User: How does this 68-residue minibinder sit on its target, a Staphylococcus DUF1474 family protein?

Target: MNWELKNIISEIEIVKEKLDDITTAHTWFVDGNYVLDDISSHSDLKEYGFKYKEHRIHNNHILDLLMVYMKRFDDLIKEFEQIEKASSENFGEESLNA

Starting design: DEDDEEDVRKLIRLIRSFIESVKQTKNPARRAILKSQLLALAKVLSGLGSGEEVEEVVEEVDEVMEEN

Folding the sequences together gives this model.
């Protein structure tokens, strides 16, 4: 029941906050670095090239964080479902005994 | 009991938070992830509780799923 479910719901809230933070960070990255619809000058091409390492590091961090928290969400749902099934079975048995 | 009702209400508040996030998120990939997570939460809610408020929330989720 109860403390376990409350804990799981609270952990899902934290995961949502983390995923929201990741989305915000990536939005700032896109808004700051991909203003142009397309690259149309040699100057813009050079600027994009100079930022390659920074873009690679950022994108790798976003991907790592997304994978961690999306997996955490799925694991929490599985834990929730396992507790729900166990409670349903015990609830039925208690009703029969009562 | 009161603890079970409180857990259902807590989950409903969480689901509504996800619904709001779907409505405010324009990025298609993030919206798809949020919608997938929202479906998982709605399924869990349906297994945990029942009644008019649960049905209303599940219908609200279904409406959000059909929006582009």
């Amino acid at each position: 029941m109860n403390w376990e479910l409350k804990n799981i719901i609270s952990e899902i809230e934290i995961v949502k906050e983390k995923l929201d933070d990741i989305t915000t960070a990536h939005t700032w990255f896109v808004d700051g670095n991909y203003v142009l619809d397309d690259i149309s000058s040699h100057s813009d091409l050079k600027e994009y090239g100079f930022k390659y390492k920074e873009h690679r590091i950022h994108n790798n961090h976003i991907l790592d964080l997304l994978m961690v928290y999306m997996k955490r969400f799925d694991d929490l749902i599985k834990e929730f479902e396992q507790i729900e099934k166990a409670s349903s079975e015990n609830f039925g048995e208690e009703s029969l005994n009562a | 009991d009161e603890d079970d009702e409180e857990d259902v209400r807590k989950l409903i508040r969480l689901i509504r938070s996800f619904i709001e996030s779907v409505k405010q998120t324009k990025n298609p990939a993030r919206r798809a992830i949020l919608k997938s997570q929202l479906l998982a939460l709605a399924k869990v809610l349906s297994g945990l509780g029942s009644g008019e408020e649960v049905e209303e929330v599940v219908e609200e989720v279904d409406e959000v799923m059909e929006e582009n």

Advisor: Two binder helices lie against the target's helices. On the first, L14 and F18 cover target I12, while S17 and S21 hydrogen-bond to target K16. The second runs along target M70, F73, I77 and F80. All structures and effects here come from computation, not experiment. Each design is built from and compared with the incumbent, the best so far.

User: What is your best estimate of how L14K affects binding?

Advisor: It weakens it greatly, by this estimate. Binder L14 rests against target I12 and E13, and with lysine there is no reliable bound model. Burying a charge beside I12 probably costs more than pairing with E13 could return.

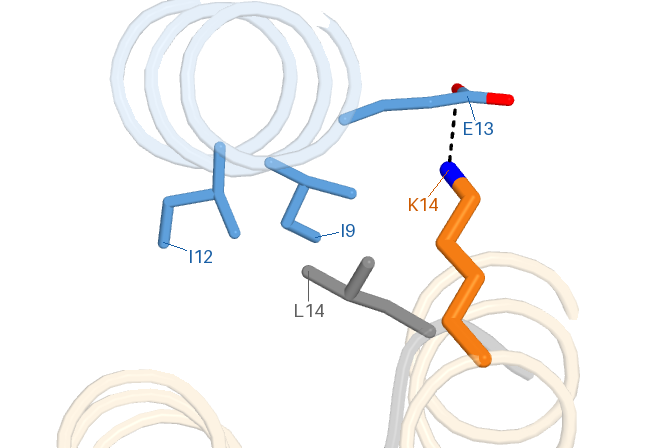
Binder L14K, with the old side chain gray, the new one orange, and target I9, I12 and E13 blue. These views use one predicted model apiece and draw its polar contacts as dashes; the text counts only contacts that most of the models share.

User: Could V44D weaken the interaction?

Advisor: Yes, it is predicted to weaken it severely. Binder V44, on the second helix, meets target I77 and F80; the aspartate variant cannot be placed with confidence. Those hydrophobic neighbours presumably cannot replace the water a carboxylate must shed.

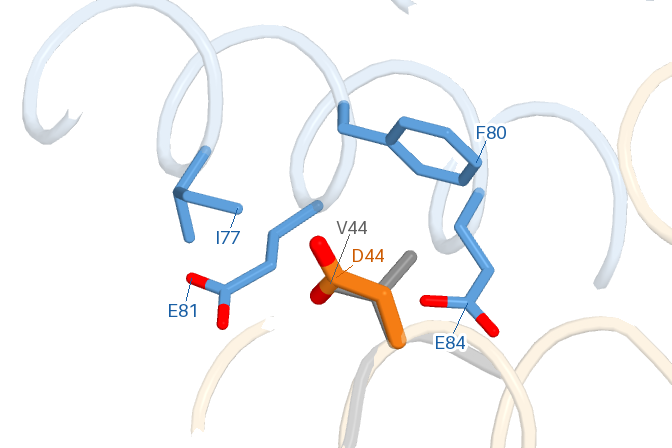
V44D laid onto the earlier design's pose, beside target I77, F80, E81 and E84.

User: Would you expect R30S+L48I to loosen the binder's hold?

Advisor: Yes, the modelled hold loosens sharply. On the second helix, R30 lies against target L19 and T23 and forms a salt bridge with D20, whereas serine makes no lasting contact. Binder I48 keeps target F80 and adds L5, but drops a backbone hydrogen bond to E84. Either substitution could be responsible.

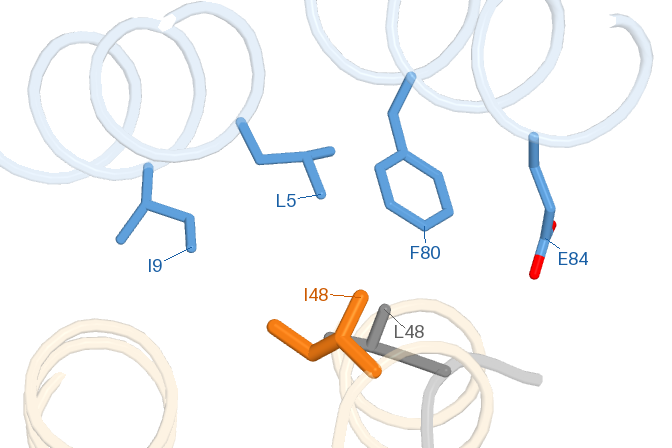
L48I among target L5, I9, F80 and E84.

User: Tell me if F18Q compromises binding.

Advisor: Yes, predicted binding suffers badly. The binder's ring lies against target I12 and K16, and glutamine leaves the docking uncertain. A flexible amide is probably a poor replacement for that broad surface.

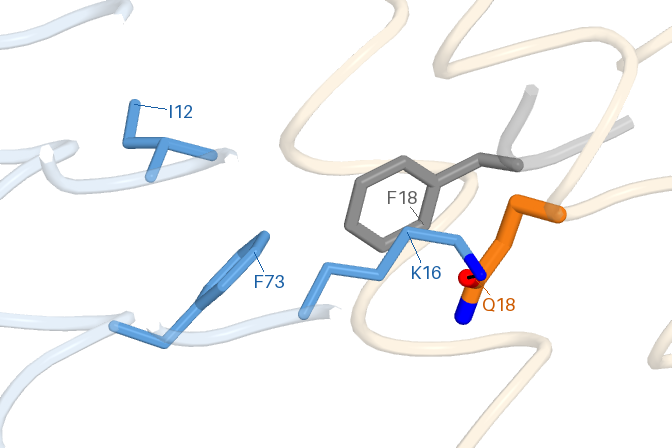
F18Q beside target I12, K16 and F73.

User: Should S21Q+R30V go into an affinity-maturation round?

Advisor: No, it is predicted to undermine binding heavily. It replaces both the serine bonded to target K16 and the arginine paired with target D20. No dependable complex emerges, so the new contacts and each substitution's share are unknown.

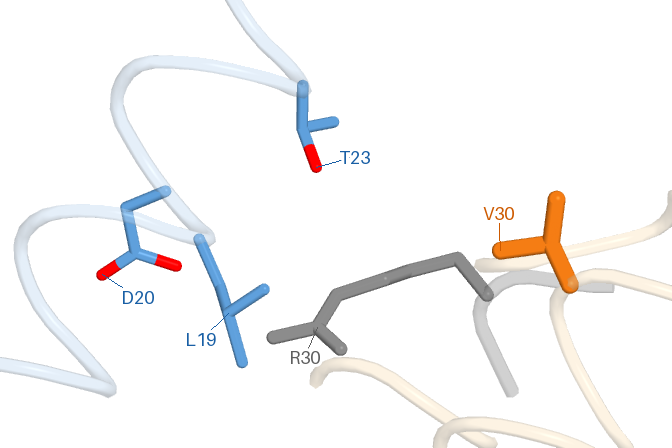
R30V near target L19, D20 and T23.

User: Choose one label for E6A+L48E: beneficial, detrimental, or neutral.

Advisor: Detrimental, as computed. Binder E6 only grazes target K6, so alanine gives up little. Binder E48 touches target M1 and F80 but brings its negative charge close to E84, suggesting repulsion. The salt bridge from binder R30 to target D20 also disappears.

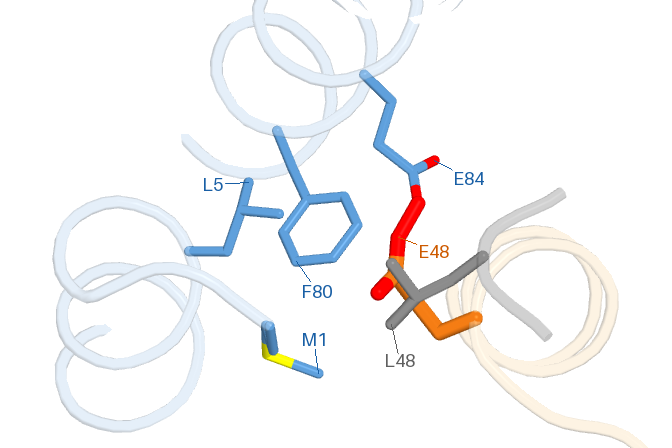
L48E with target M1, L5, F80 and E84.

User: Does K10Q strengthen, weaken or preserve binding?

Advisor: It strengthens it, by this estimate, and becomes the incumbent. On the first helix, K10 touches target I9 and hydrogen-bonds to S10, while glutamine merely brushes target K6 and I9. Binder D3 gains a bond to the backbone of target M1, but binder D7 loses its salt bridge to target K6. These contacts don't readily explain the gain.

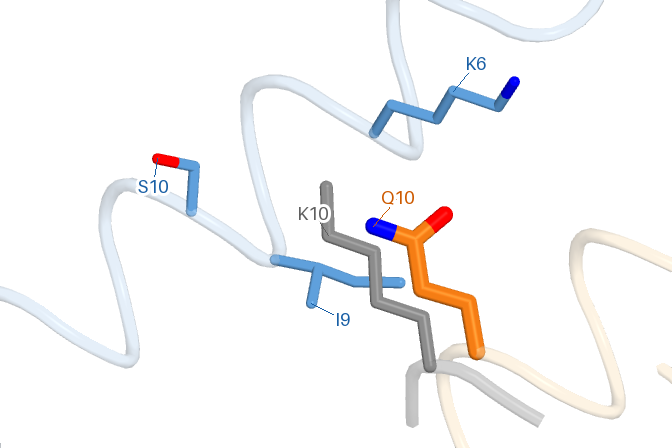
K10Q beside target K6, I9 and S10.

User: Could L11M+R30E weaken the interaction?

Advisor: Yes, a large loss is expected. Binder position 11 trades target F80 for I9. Binder E30 hydrogen-bonds to target T23 but gives up arginine's contacts with K16, L19 and D20. An acid near target D20 may be unfavourable, though its effect isn't isolated.

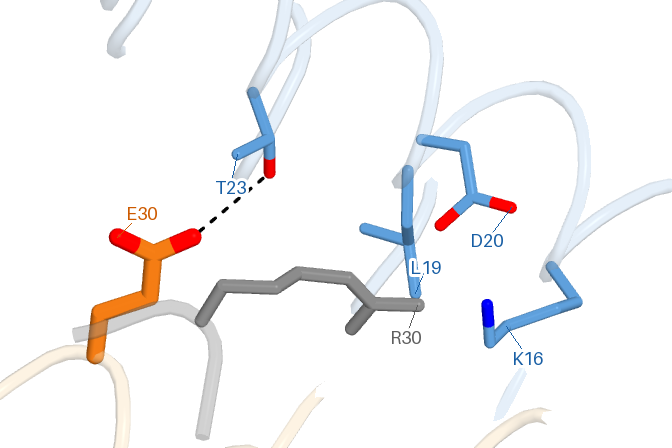
R30E with target K16, L19, D20 and T23.

User: Would D7N+R30I loosen the hold?

Advisor: No, the predicted hold tightens, and both substitutions join the incumbent. Where binder D7 touches target L5, asparagine hydrogen-bonds to the backbone of target N2 and meets K6 and I9. Binder I30 exchanges arginine's contacts for hydrophobic packing against target L66, and binder Q10 gains hydrogen bonds to target S10 and E13. The salt bridge to target D20 thus appears dispensable here, although neither substitution can take sole credit.

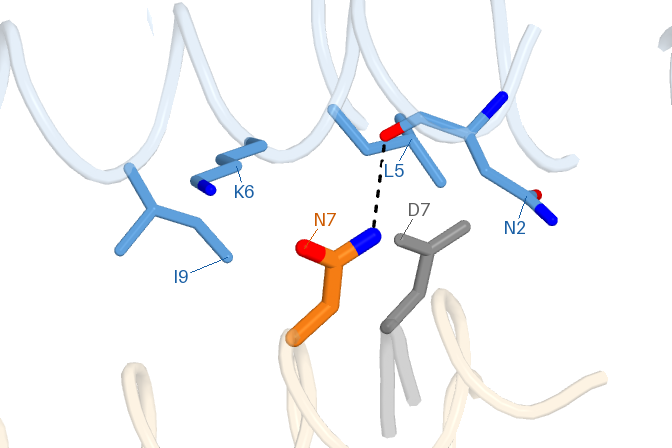
D7N among target N2, L5, K6 and I9.

User: Tell me if D4T+I33V compromises binding.

Advisor: No, predicted binding is about the same, so the incumbent stays. Binder T4 loses aspartate's hydrogen bond to target N2, and the shorter V33 keeps target M70 but lets go of L66. Both lost contacts seem expendable.

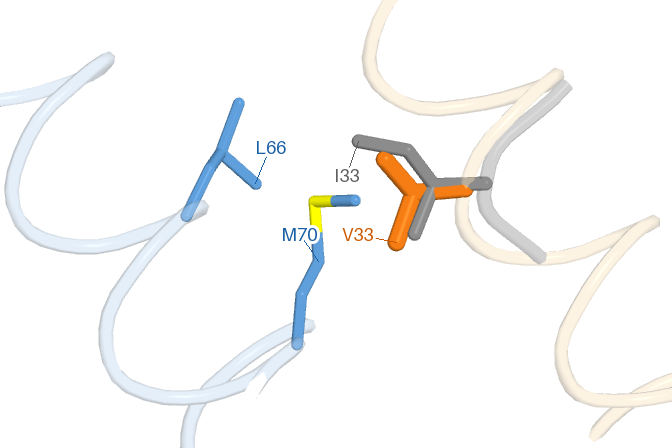
I33V beside target L66 and M70.

User: Should F18Y+V44M go into affinity maturation?

Advisor: Yes, it boosts computed binding and becomes the incumbent. Binder Y18 keeps a ring against target K16. Binder M44 retains target F80 and swaps I77 for I9, while binder N7 and L48 both gain target L5. Methionine's longer nonpolar chain may help by spanning two target helices, but tyrosine could contribute too.

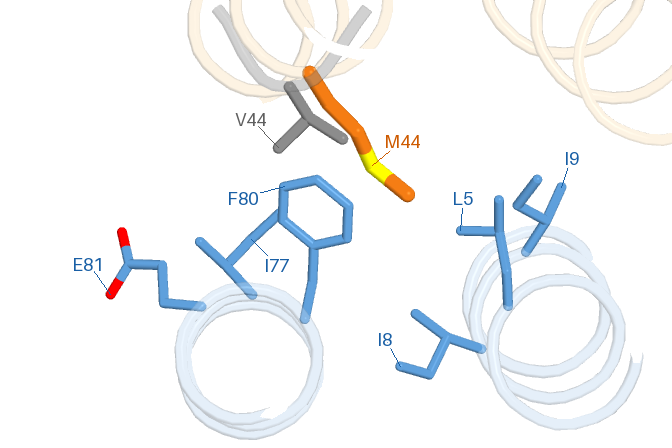
V44M among target L5, I8, I9, I77, F80 and E81.

User: Is Q10Y beneficial, detrimental, or neutral?

Advisor: Neutral, as modelled, so Q10 stays. Tyrosine keeps the contacts with target I9 and E13, but leans against target S10 instead of hydrogen-bonding to it. The added bulk brings no evident advantage.

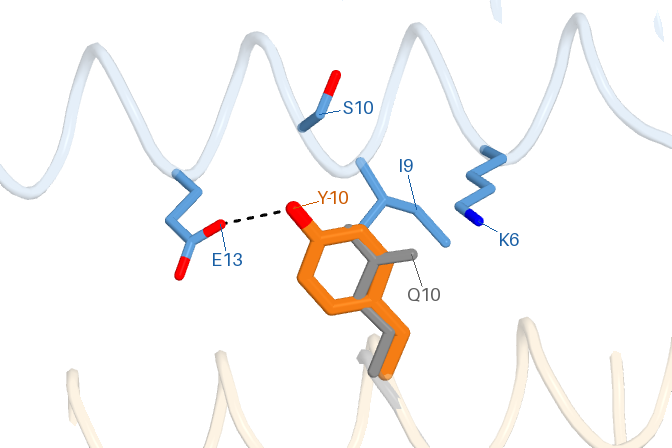
Q10Y with target K6, I9, S10 and E13.

User: What is your estimate for I33V+L39A?

Advisor: It preserves binding, by this estimate, without displacing the incumbent. Binder V33 keeps target M70 and trades L66 for L19, plausibly an even hydrophobic exchange. Neither leucine nor alanine at binder position 39 consistently reaches the target.

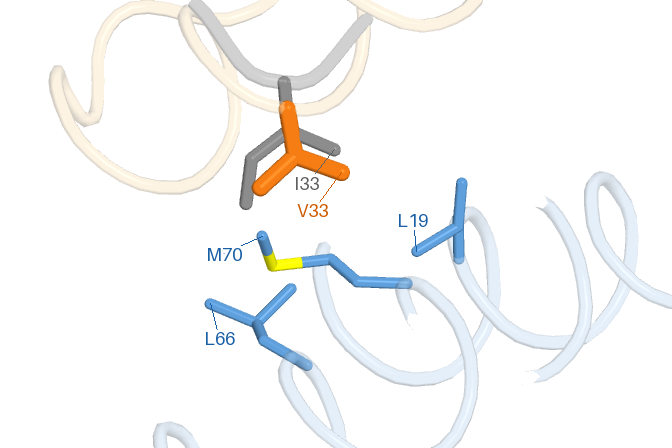
I33V near target L19, L66 and M70.

User: Could I33V+L41Y weaken the interaction?

Advisor: Yes, the prediction is far weaker, with no trustworthy bound arrangement. Binder L41 sits between target I12 and F73, where a bulky ring with a hydroxyl may not fit. Since I33V is tolerated in two other pairings, L41Y is the likelier cause.

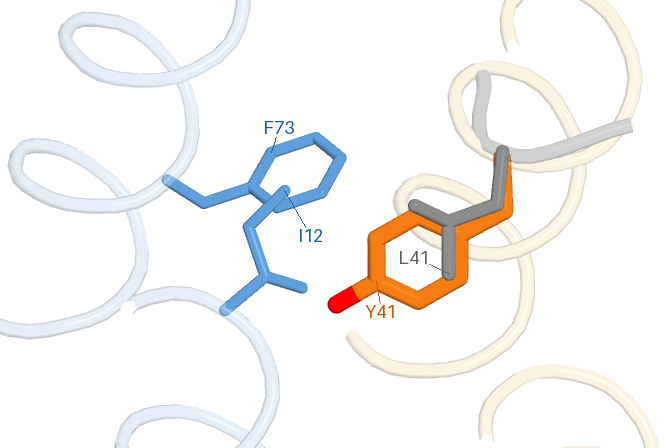
L41Y beside target I12 and F73.

User: Would you expect Q10R to loosen the hold?

Advisor: No, the modelled hold is essentially unchanged, and the incumbent stands. Arginine keeps target I9 and S10 and turns glutamine's hydrogen bond with target E13 into a salt bridge. Losses elsewhere, including binder M44's contact with target I9, may offset that.

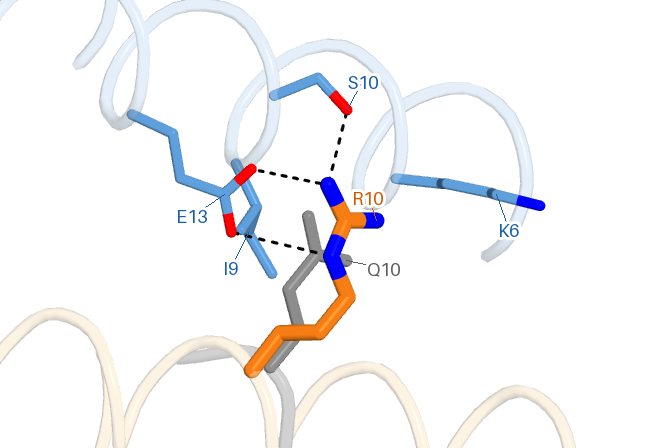
Q10R with target K6, I9, S10 and E13.

User: Tell me if V8I+Q10R compromises binding.

Advisor: No, predicted binding is intact but no better, so neither is kept. Binder position 8 makes no regular target contact with either side chain. Binder R10 again pairs with target E13, and binder M44 again loses target I9.

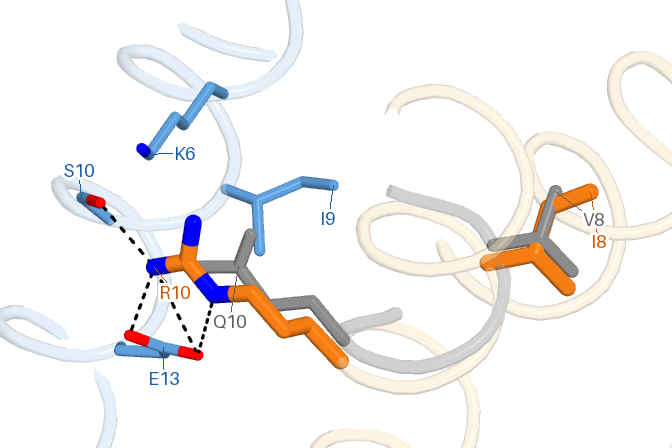
V8I+Q10R near target K6, I9, S10 and E13.

User: Should Y18H+A40M be taken forward?

Advisor: No, it is expected to undermine binding. Binder H18 still touches target K16, and binder M40 adds target I77 to alanine's contact with F73. The contacts don't account for the loss; a smaller, more polar ring at 18 or crowding at 40 might.

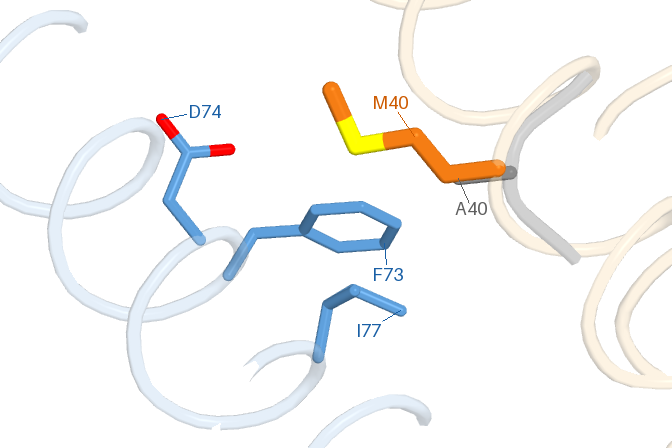
A40M beside target F73, D74 and I77.

User: Choose a label for T25N+Q37L: beneficial, detrimental, or neutral.

Advisor: Strongly detrimental, as predicted. In the binder's loop, N25 hydrogen-bonds to target T23, which threonine only skims. Binder L37 meets target F73 just as glutamine does, while binder I30 loses target L66. Such modest shifts leave the size of the drop unexplained.

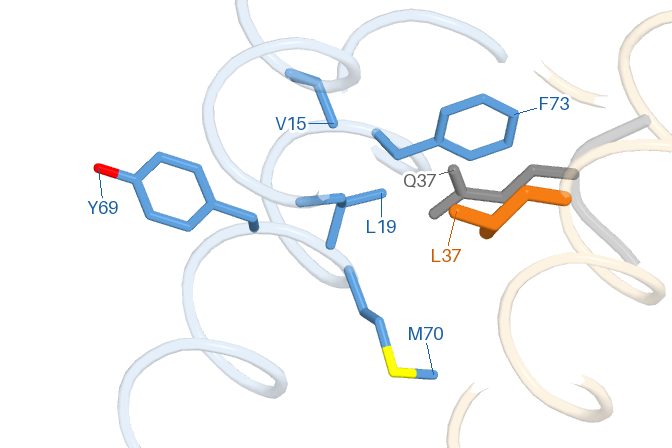
Q37L among target V15, L19, Y69, M70 and F73.

User: Which design is best overall?

Advisor: The one carrying D7N+K10Q+F18Y+R30I+V44M. It is predicted to bind far better than the starting design, with a confidently modelled interface.

Its sequence: DEDDEENVRQLIRLIRSYIESVKQTKNPAIRAILKSQLLALAKMLSGLGSGEEVEEVVEEVDEVMEEN

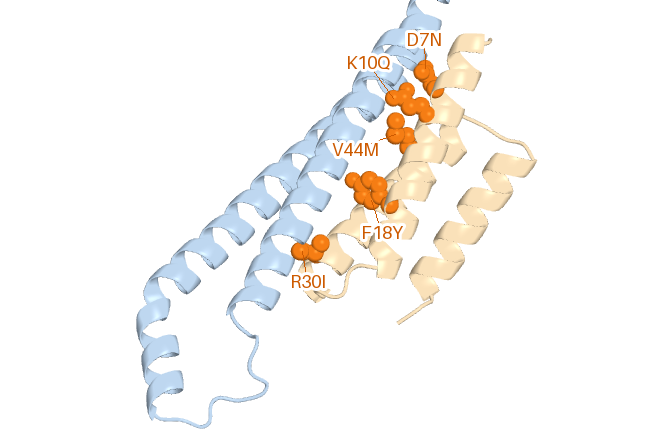
The final complex, with the target pale blue, the binder pale orange and the substituted side chains as orange spheres.

User: What does this target want from a binder?

Advisor: The predictions favor a hydrophobic centre: leucines at binder positions 14 and 41 against target I12, phenylalanine or tyrosine at 18 along target K16, and nonpolar residues at 44 and 48 over target F80. Around it, they favor neutral hydrogen-bonding side chains, with binder N7 at the backbone of target N2, binder Q10 at target S10 and E13, and binder S17 and S21 at target K16.

There is latitude at binder position 10, which accepts tyrosine or arginine, and at 33, which accepts valine. At 30, the best design has isoleucine against target L66, whereas designs with serine, valine or glutamate fare much worse, each alongside another substitution.

The clearest things to avoid in the binder are lysine at 14, aspartate at 44 and glutamine at 18. Paired substitutions also caution against tyrosine at 41, an acid at 48, and replacing A40 or Q37 simply to add hydrophobic surface.